The target is bacterial ribosomal RNA large subunit methyltransferase H.

Target sequence: MKIRLLSVGKDKGPTAELAKEYAKRIGRFAQLELLELKASDLAREGELLLGQVRGELWAVDPRGVELSSGELAQKLSRTAALTLCIGGDEGLSPRVREEARFSWSLSRLTLPHRLARAVVLEQLYRAFEILRGGPYHK

Starting binder: QNFFSPFMSDPEQAIARVMMRLMEIMERRIAAGIDPLADDEEDEEEEEDGVRIRKDPNNPDIRYITFSQ

In silico complex, binder last:
């Protein structure tokens, strides 16, 4: 399985350290790339994000649909190539949201985008552990 | 594991777990005499423990972080 996680802005702090830890663990199950796009105006960010999409596109958006870890695992098991997008401080452009096949909500609360990235990665790792039958989820 | 309420939704548990892990990272930084919130120095194109950071040669606005075994 191939996964791209696109986010707007660079992260070099403790959230980046944690993201790298989860991404390394995911690497046992999938070919994972994290892409950090330069923050700019919303339209330009959207163009950069869409240019990097490979396979199915998901938008990470608080207005989307919440998933259980089991539901996430089922979606991943049916997908060969997935791109997930996390917007910057202003969110995702309307064009990116329109192109997305699925909008995934991590919380009804707006999460800081760097925290959202770490949460996405934790949930992806947990979903792969569910598919393997590992003890991490429980 | 059992630290979180069994009635928390999976997304709520995920956020709580990530926050707990971030606190552990910050505590480790404090113990090492490092500012717990400081940005790491940018390591241009360095490989560290199976992590490689690369820039897109055709688009300087994109930075790739790849993971390999």
């Amino acid at each position: 399985m191939k996964i791209r996680l696109l986010s707007v802005g660079k992260d070099k702090g403790p959230t980046a350290e944690l993201a790298k830890e989860y991404a390394k663990r995911i690497g046992r199950f999938a070919q994972l790339e994290l892409l950090e796009l330069k923050a700019s105006d919303l339209a330009r960010e959207g163009e950069l994000l869409l240019g990097q999409v490979r396979g199915e596109l998901w938008a990470v958006d608080p207005r989307g649909v919440e998933l259980s870890s089991g539901e996430l695992a089922q979606k991943l098991s049916r997908t060969a190539a997935l791109t997930l997008c996390i917007g910057g401080d202003e969110g995702l452009s309307p064009r990116v949201r329109e192109e997305a096949r699925f909008s995934w909500s991590l919380s009804r609360l707006t999460l800081p985008h760097r925290l959202a990235r770490a949460v996405v990665l934790e949930q992806l790792y947990r979903a792969f552990e569910i598919l393997r039958g590992g003890p991490y989820h429980k | 594991q059992n630290f979180f309420s069994p009635f928390m939704s999976d997304p709520e548990q995920a956020i709580a777990r990530v926050m707990m892990r971030l606190m552990e990272i910050m505590e480790r930084r404090i113990a090492a005499g490092i500012d717990p919130l400081a940005d790491d120095e940018e390591d241009e194109e360095e490989e560290e423990d199976g992590v490689r950071i690369r820039k897109d040669p055709n688009n300087p606005d994109i930075r790739y972080i790849t993971f390999s075994q």

All structures and outcomes here come from computer prediction, and none has been checked by experiment.

Trial 1 applies R21->E/F67->P to the starting binder, our first baseline. Binder R21, in helix 1, touches target L18 and pairs with target E21, but sits near the positive R25. F67, in strand 3, lies against target K20, A23, K24, L32 and L34. Predicted binding is essentially unchanged, so the baseline stays. The new glutamate pairs with target R25 and hydrogen bonds to Y22, while the proline makes a smaller contact with target A23, G27 and L32. A gain may be offsetting a loss.

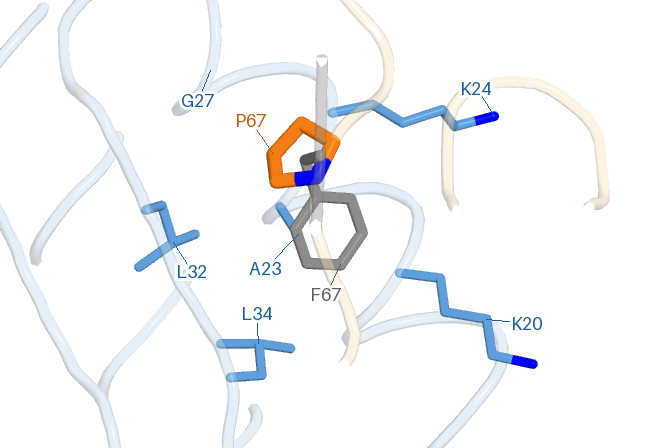
F67->P near target K20, A23, K24, L32 and L34, with the old side chain in gray, the new one in orange and target residues in blue. Dashes in these pictures mark polar contacts in a single prediction; the description keeps to bonds found in a majority of the models.

Trial 2 combines L37->W/F67->P. Binder L37 is a loop residue that only grazes target P14, and F67 has the contacts just described. The pair is predicted to be tolerated, but is not kept. Tryptophan finds no more contact than leucine did, and proline reaches target G27 and L32. Two neutral results with this proline suggest that the aromatic ring is dispensable here.

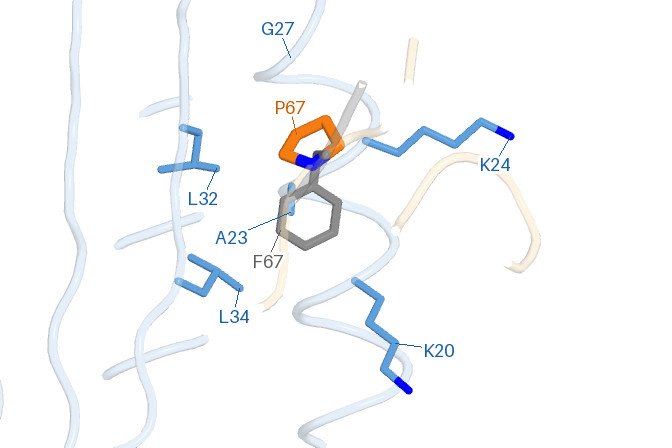
F67->P among target A23, G27, L32 and L34.

Trial 3 is R21->A/D61->E/I62->T. R21 still sits by target L18 and E21, binder D61 makes a backbone hydrogen bond with target K38, and I62 rests on target L35 and Q52. The variant ranks about level with the baseline, which stands. Alanine keeps the L18 contact, E61 touches K38 without the backbone bond, and T62 hardly engages the target. A new salt bridge from binder R54 to target E33 may compensate.

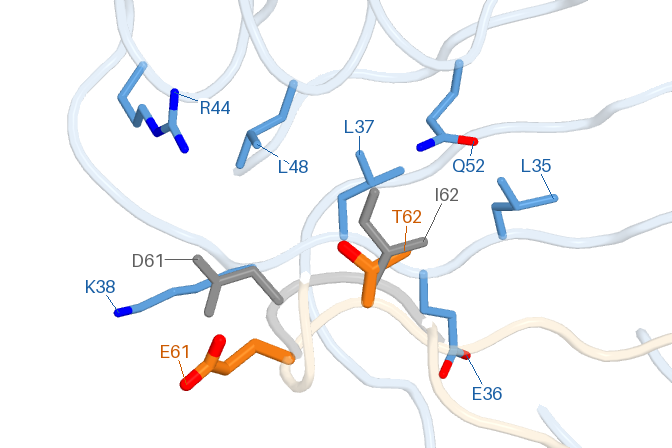
D61->E and I62->T beside target L35, K38 and Q52.

Trial 4 makes P11->N/R21->H/I25->V, all in helix 1. P11 skims target L67 and L106, R21 lies between the opposite charges of target E21 and R25, and I25 covers target P14, E17 and L18. This design is expected to be a stronger binder and becomes the baseline. N11 settles against target L106, H21 touches L18 and Y22 and hydrogen bonds to the latter, and V25 keeps the isoleucine's partners. Smaller side chains may let the helix seat better, and a mostly neutral histidine avoids repelling R25, but the credit cannot be divided.

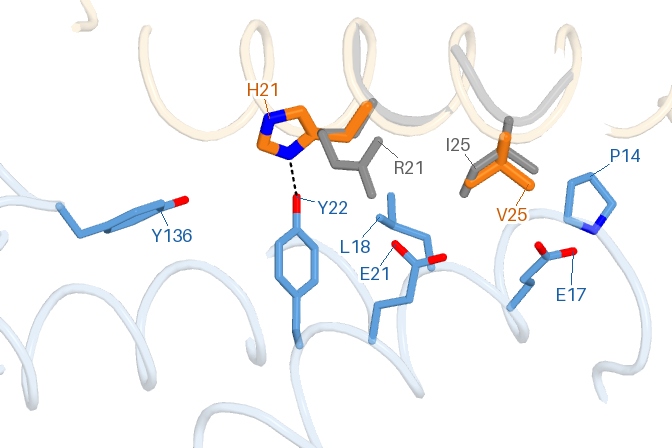
I25->V and R21->H facing target P14, E17, L18, E21 and Y22.

Trial 5 tries H21->R/A38->D. H21 contacts target L18 and Y22, and binder A38 hovers at the edge of the target's K12 to P14 loop. The modelled interaction gets weaker, and the baseline holds. Arginine still hydrogen bonds to Y22 and regains target E21, but is again close to R25. D38 touches target K12, while binder D40 loses its backbone bond to that residue. Either the repulsion or the disturbed loop could be responsible.

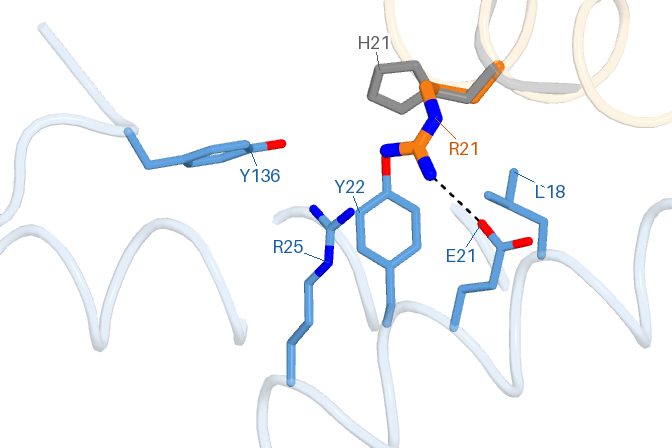
H21->R with target L18, E21, Y22 and R25.

In trial 6 the edits are V18->K/H21->Y. Binder V18 nestles among target Y22, A118, V119 and E122, one helical turn from H21 and its bond to Y22. The variant ranks far worse and is dropped. It cannot be placed reliably on the target, so there are no new contacts to interpret. A long, charged lysine in a largely nonpolar site is the natural suspect, though the tyrosine may contribute.

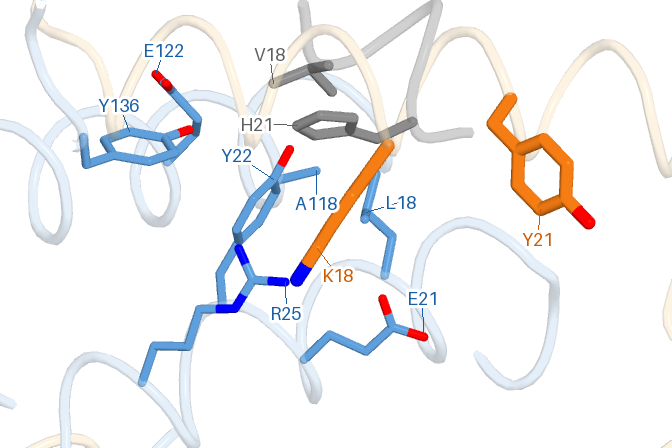
V18->K and H21->Y, overlaid on the baseline's pose, near target L18, Y22, A118 and E122.

Trial 7 tests N11->M/R28->Y/D49->Q. N11 touches target L106, R28 forms salt bridges with target E17 and E21, and D49 has a backbone hydrogen bond to target K24. Predicted binding is reduced, so none is kept. Methionine reaches target W104, L106 and Q123, but Y28 has no lasting contact and Q49 only brushes K24. The extra packing probably fails to pay for the lost polar interactions.

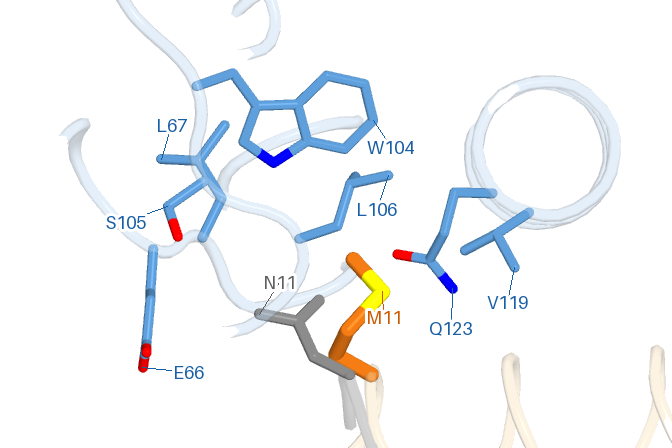
N11->M near target W104, L106 and Q123.

Trial 8 pairs R29->E/D61->Q. Binder R29 lies on target P14 and bridges to E17, while D61 holds target K38 through side-chain contact and a backbone bond. This is predicted to be severely damaging and is discarded. E29 now puts a negative charge beside target E17, and binder R28 loses its bridge to E17 too. Q61 retains the backbone bond, which makes the charge reversal the likelier cause.

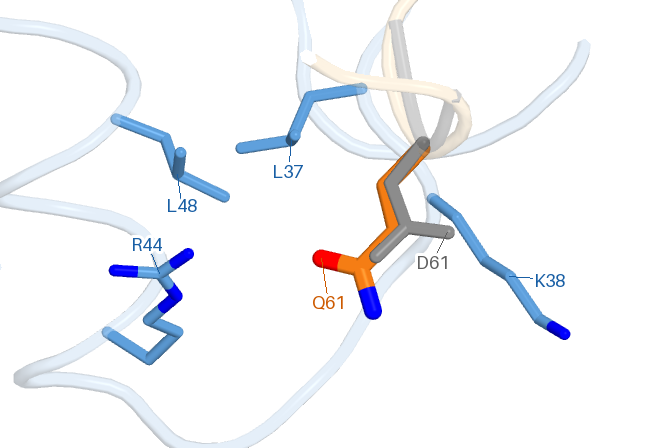
D61->Q beside target L37, K38 and R44.

Trial 9 changes two loop positions, D40->I/S68->P. D40 touches target K12 and shares a backbone hydrogen bond with it, and S68 has no consistent partner. The modelled interaction gets stronger, and both edits enter the baseline. I40 preserves the backbone bond, P68 grazes target G27, and binder Q69 now reaches target Q31. These small shifts hardly explain the gain, though proline might steady the end of strand 3.

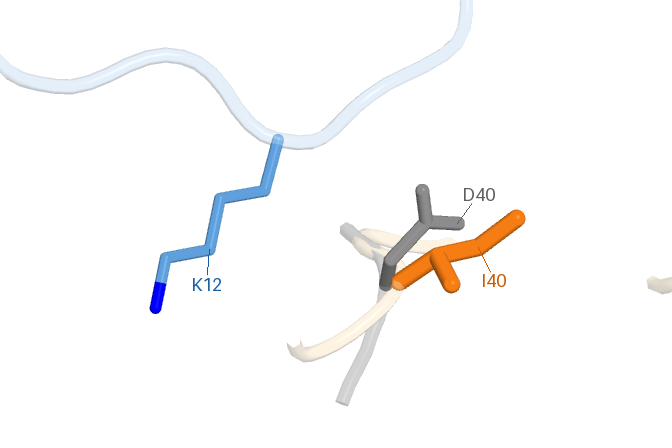
D40->I next to target K12.

Trial 10 introduces D39->S/P68->K. In the baseline, D39 touches target K12, hydrogen bonds to the backbone of G13 and pairs with R114, despite lying near the acidic D11. P68 just reaches target G27. A weaker binder is expected, and the baseline is retained. Serine keeps only the K12 contact, K68 finds no partner, and binder Q69 leaves target Q31. Losing the carboxylate that ties the loop to G13 and R114 plausibly matters, as might losing the proline's rigidity.

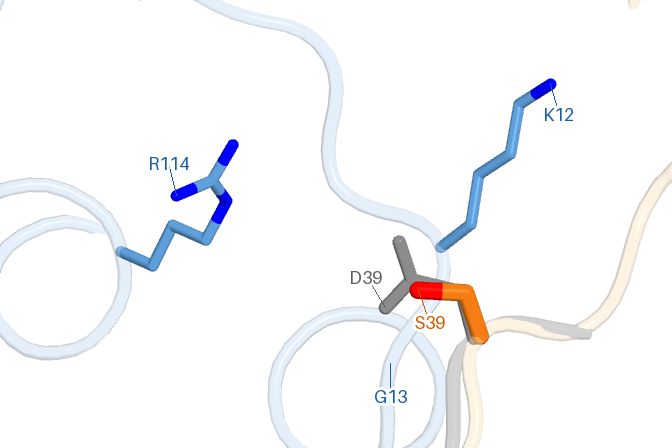
D39->S with target K12, G13 and R114.

Trial 11 is L22->F/R29->K/E41->A. Binder L22 sits on target P14 and T15, R29 engages P14 and E17, and E41 pairs with target K12. Predicted binding is sharply reduced, and the edits are dropped. F22 has the same partners as leucine, K29 keeps the salt bridge but leaves P14, and A41 makes no lasting contact. Binder V25 also comes away from target P14 and L18, so the bulky ring may be displacing the helix. Keeping a positive charge at 29 is not enough to protect this combination.

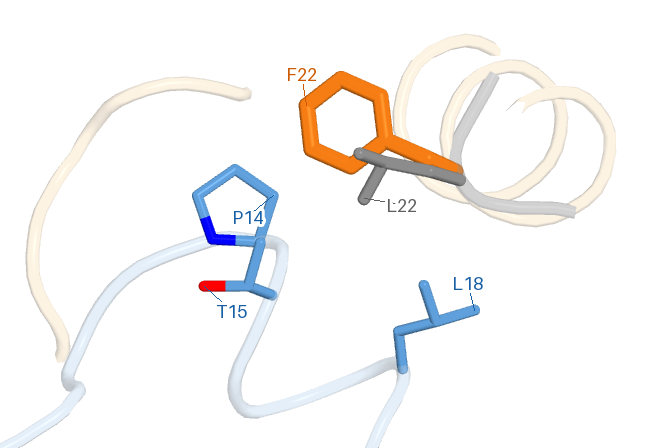
L22->F against target P14, T15 and L18.

Trial 12 makes R17->M/H21->Y. Binder R17 lies against the like-charged target R126, and H21 touches target L18 and hydrogen bonds to Y22. The result ranks worse, leaving the baseline in place. Methionine removes the repulsion but also most of the contact. Tyrosine touches L18 and Y22 without the hydrogen bond, and binder V18 loses Y22, perhaps through crowding. The setback is milder than in trial 6, which further implicates the lysine there.

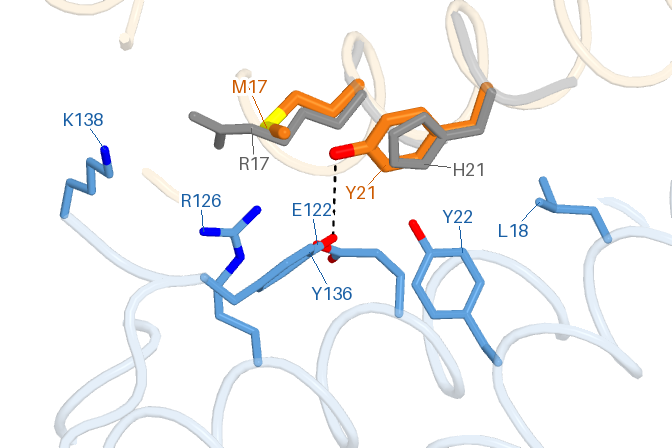
H21->Y and R17->M near target L18, Y22, E122 and R126.

Trial 13 brings E46->G/Y64->I. E46, in strand 1, has no regular target contact. Y64, in strand 3, rests on target L35 and hydrogen bonds to Q52. The combination is predicted to be advantageous and is carried forward. G46 stays clear of the target, while I64 gives up Q52 and lies across E33 and L35. Binder R54 and T66 gain a salt bridge and a hydrogen bond to target E33, and F67 gains a backbone bond to L32. Beta-branched residues favor strands, so isoleucine may improve the strand pairing, though the glycine could act indirectly.

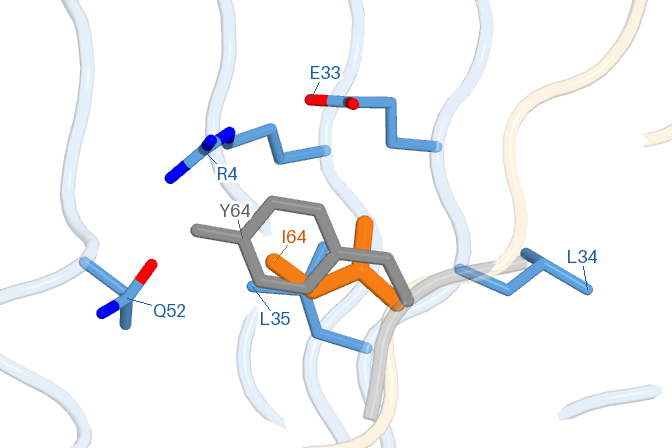
Y64->I over target E33, L35 and Q52.

Trial 14 tests E12->Q/V25->I/I40->D. Binder E12 has no stable partner, V25 covers target P14, E17 and L18, and I40 shares a backbone bond with target K12. Predicted binding is reduced, so the baseline stays. The edited positions keep their contacts, but binder D39, E41 and E42 lose polar links to target G13, K12 and K20, respectively. Restoring the starting residues at 25 and 40 may unsettle that loop, although the direct contacts do not show how.

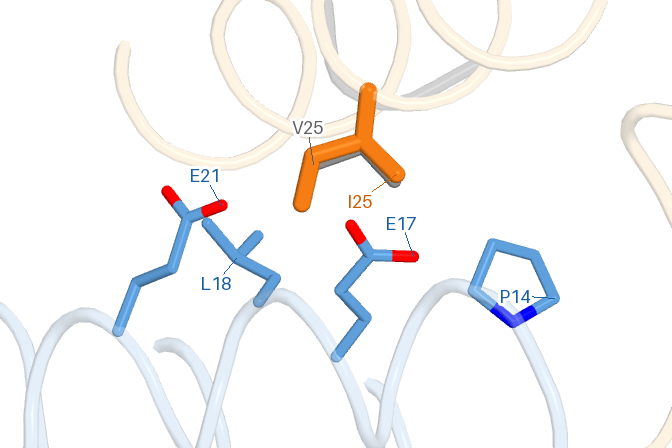
V25->I facing target P14, E17, L18 and E21.

Trial 15 uses V25->I/E41->I/R63->Y. V25 is again on target P14, E17 and L18, E41 pairs with K12, and R63 holds target E36 by a salt bridge and a backbone bond. The modelled interaction weakens, and nothing is adopted. I41 spreads over target K12, A16, E17 and K20, and Y63 keeps the backbone bond and touches K10, but both salt bridges disappear. Binder I25 and M26 also lose target P14. The added packing apparently does not cover these losses.

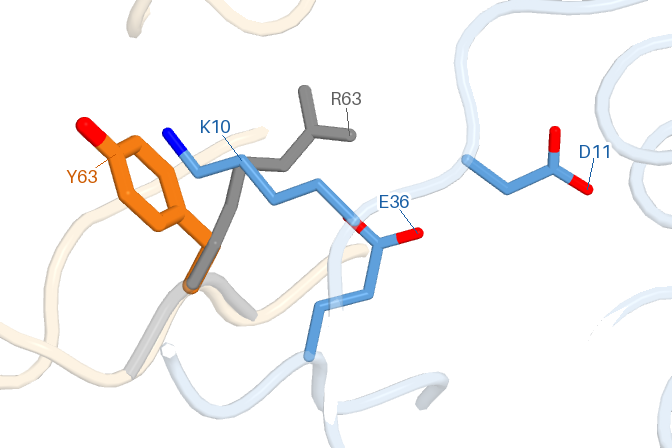
R63->Y near target K10, D11 and E36.

Trial 16 applies V25->N/M26->I/N59->L. V25 and M26 both contact target P14, with V25 also on E17 and L18, while N59 lies at the fringe of target L48 and Q52. This variant is expected to be a weaker binder and is set aside. N25 trades its packing for a hydrogen bond to target E21, I26 scarcely reaches P14, and L59 remains peripheral. Weaker nonpolar coverage of P14 and L18 is the likely cost.

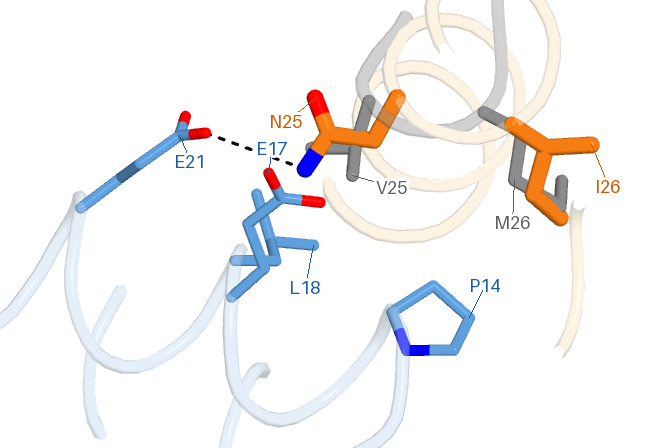
V25->N and M26->I beside target P14, E17, L18 and E21.

Trial 17 is V18->W/M26->L/D56->S. V18 occupies its site among target Y22, A118, V119 and E122, M26 touches P14, and D56 skims Q52. The design ranks far worse and is not kept. L26 and S56 behave much like their predecessors, but W18 leaves Y22 and A118, extends toward Q123 and hydrogen bonds to E122. Binder D10 and N11 lose their hold on target S68, S69 and L106. Tryptophan is probably too large and levers the start of the helix away.

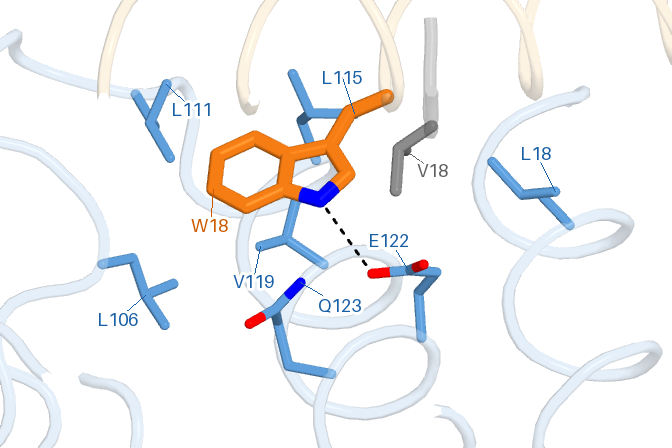
V18->W among target L115, V119, E122 and Q123.

Trial 18 makes I15->L/I65->M. Binder I15 contacts target L111 and V119, and I65 shares a backbone hydrogen bond with target L34. Predicted binding is about the same, and the baseline stands. L15 switches to target L115, while M65 preserves the backbone bond and adds contact with L34 and E36. Both positions seem to have some room for similar hydrophobic side chains.

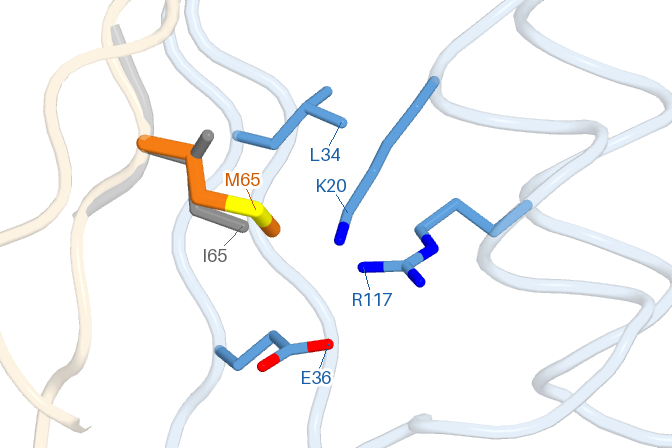
I65->M next to target K20, L34 and E36.

Trial 19 combines N11->K/I62->H. N11 sits against target L106, and I62 against target L35, L37 and Q52. The pair is predicted to be damaging and is left out. K11 adds a salt bridge to target E66, but binder I15 loses V119. H62 shifts toward target K38 and L48, and the hydrogen bonds from binder D61 to K38 and T66 to E33 disappear. Threonine was tolerated at 62 in trial 3, so the trouble may be histidine's shape, or the lysine disturbing the helix.

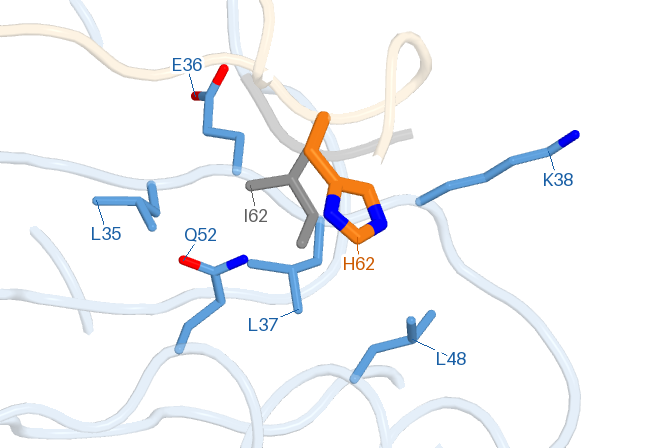
I62->H with target L35, L37, K38, L48 and Q52.

The best design overall comes from trial 13. It carries P11->N/R21->H/I25->V/D40->I/E46->G/Y64->I/S68->P, has a confidently modelled interface, and is expected to be a much stronger binder than the start.

Final binder: QNFFSPFMSDNEQAIARVMMHLMEVMERRIAAGIDPLADIEEDEEGEEDGVRIRKDPNNPDIRIITFPQ

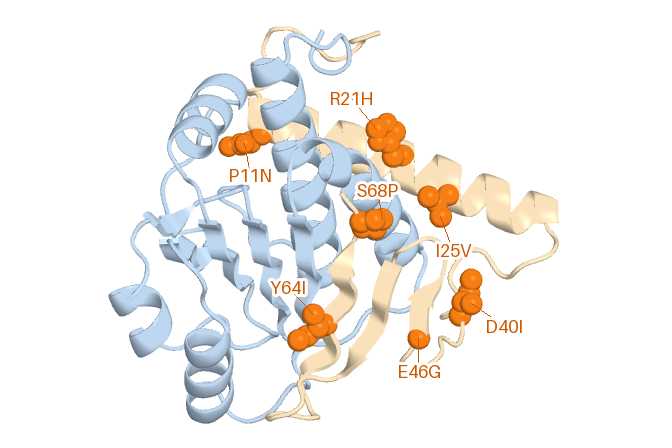
The whole final complex, with the target in pale blue, the binder in pale orange and side chains that differ from the start as orange spheres.

The predictions favor a binder that holds this target with a helix, a loop and a strand, though every trial bundles edits and single-position preferences remain inferences. The helix does best with compact nonpolar side chains: valine at 18 against target A118 and V119, isoleucine or leucine at 15, and L22, V25 and M26 around target P14. Histidine at 21 suits target Y22, asparagine at 11 sits by L106, and arginines at 28 and 29 complement target E17, with R28 also reaching E21.

In the loop, the predictions favor acidic residues at 39, 41 and 42, facing target R114, K12 and K20, with isoleucine at 40 bonding to K12 through its backbone. The strand should keep its backbone pairing along target L32 to K38, with isoleucines at 62 and 64, arginine at 63 for target E36, and proline at 68. Positions 65 and 67 appear more forgiving.

The edits to avoid on this evidence are a charged or bulky residue at 18, an aromatic at 22, a polar residue at 25, a negative charge at 29, and added packing that comes at the expense of established salt bridges.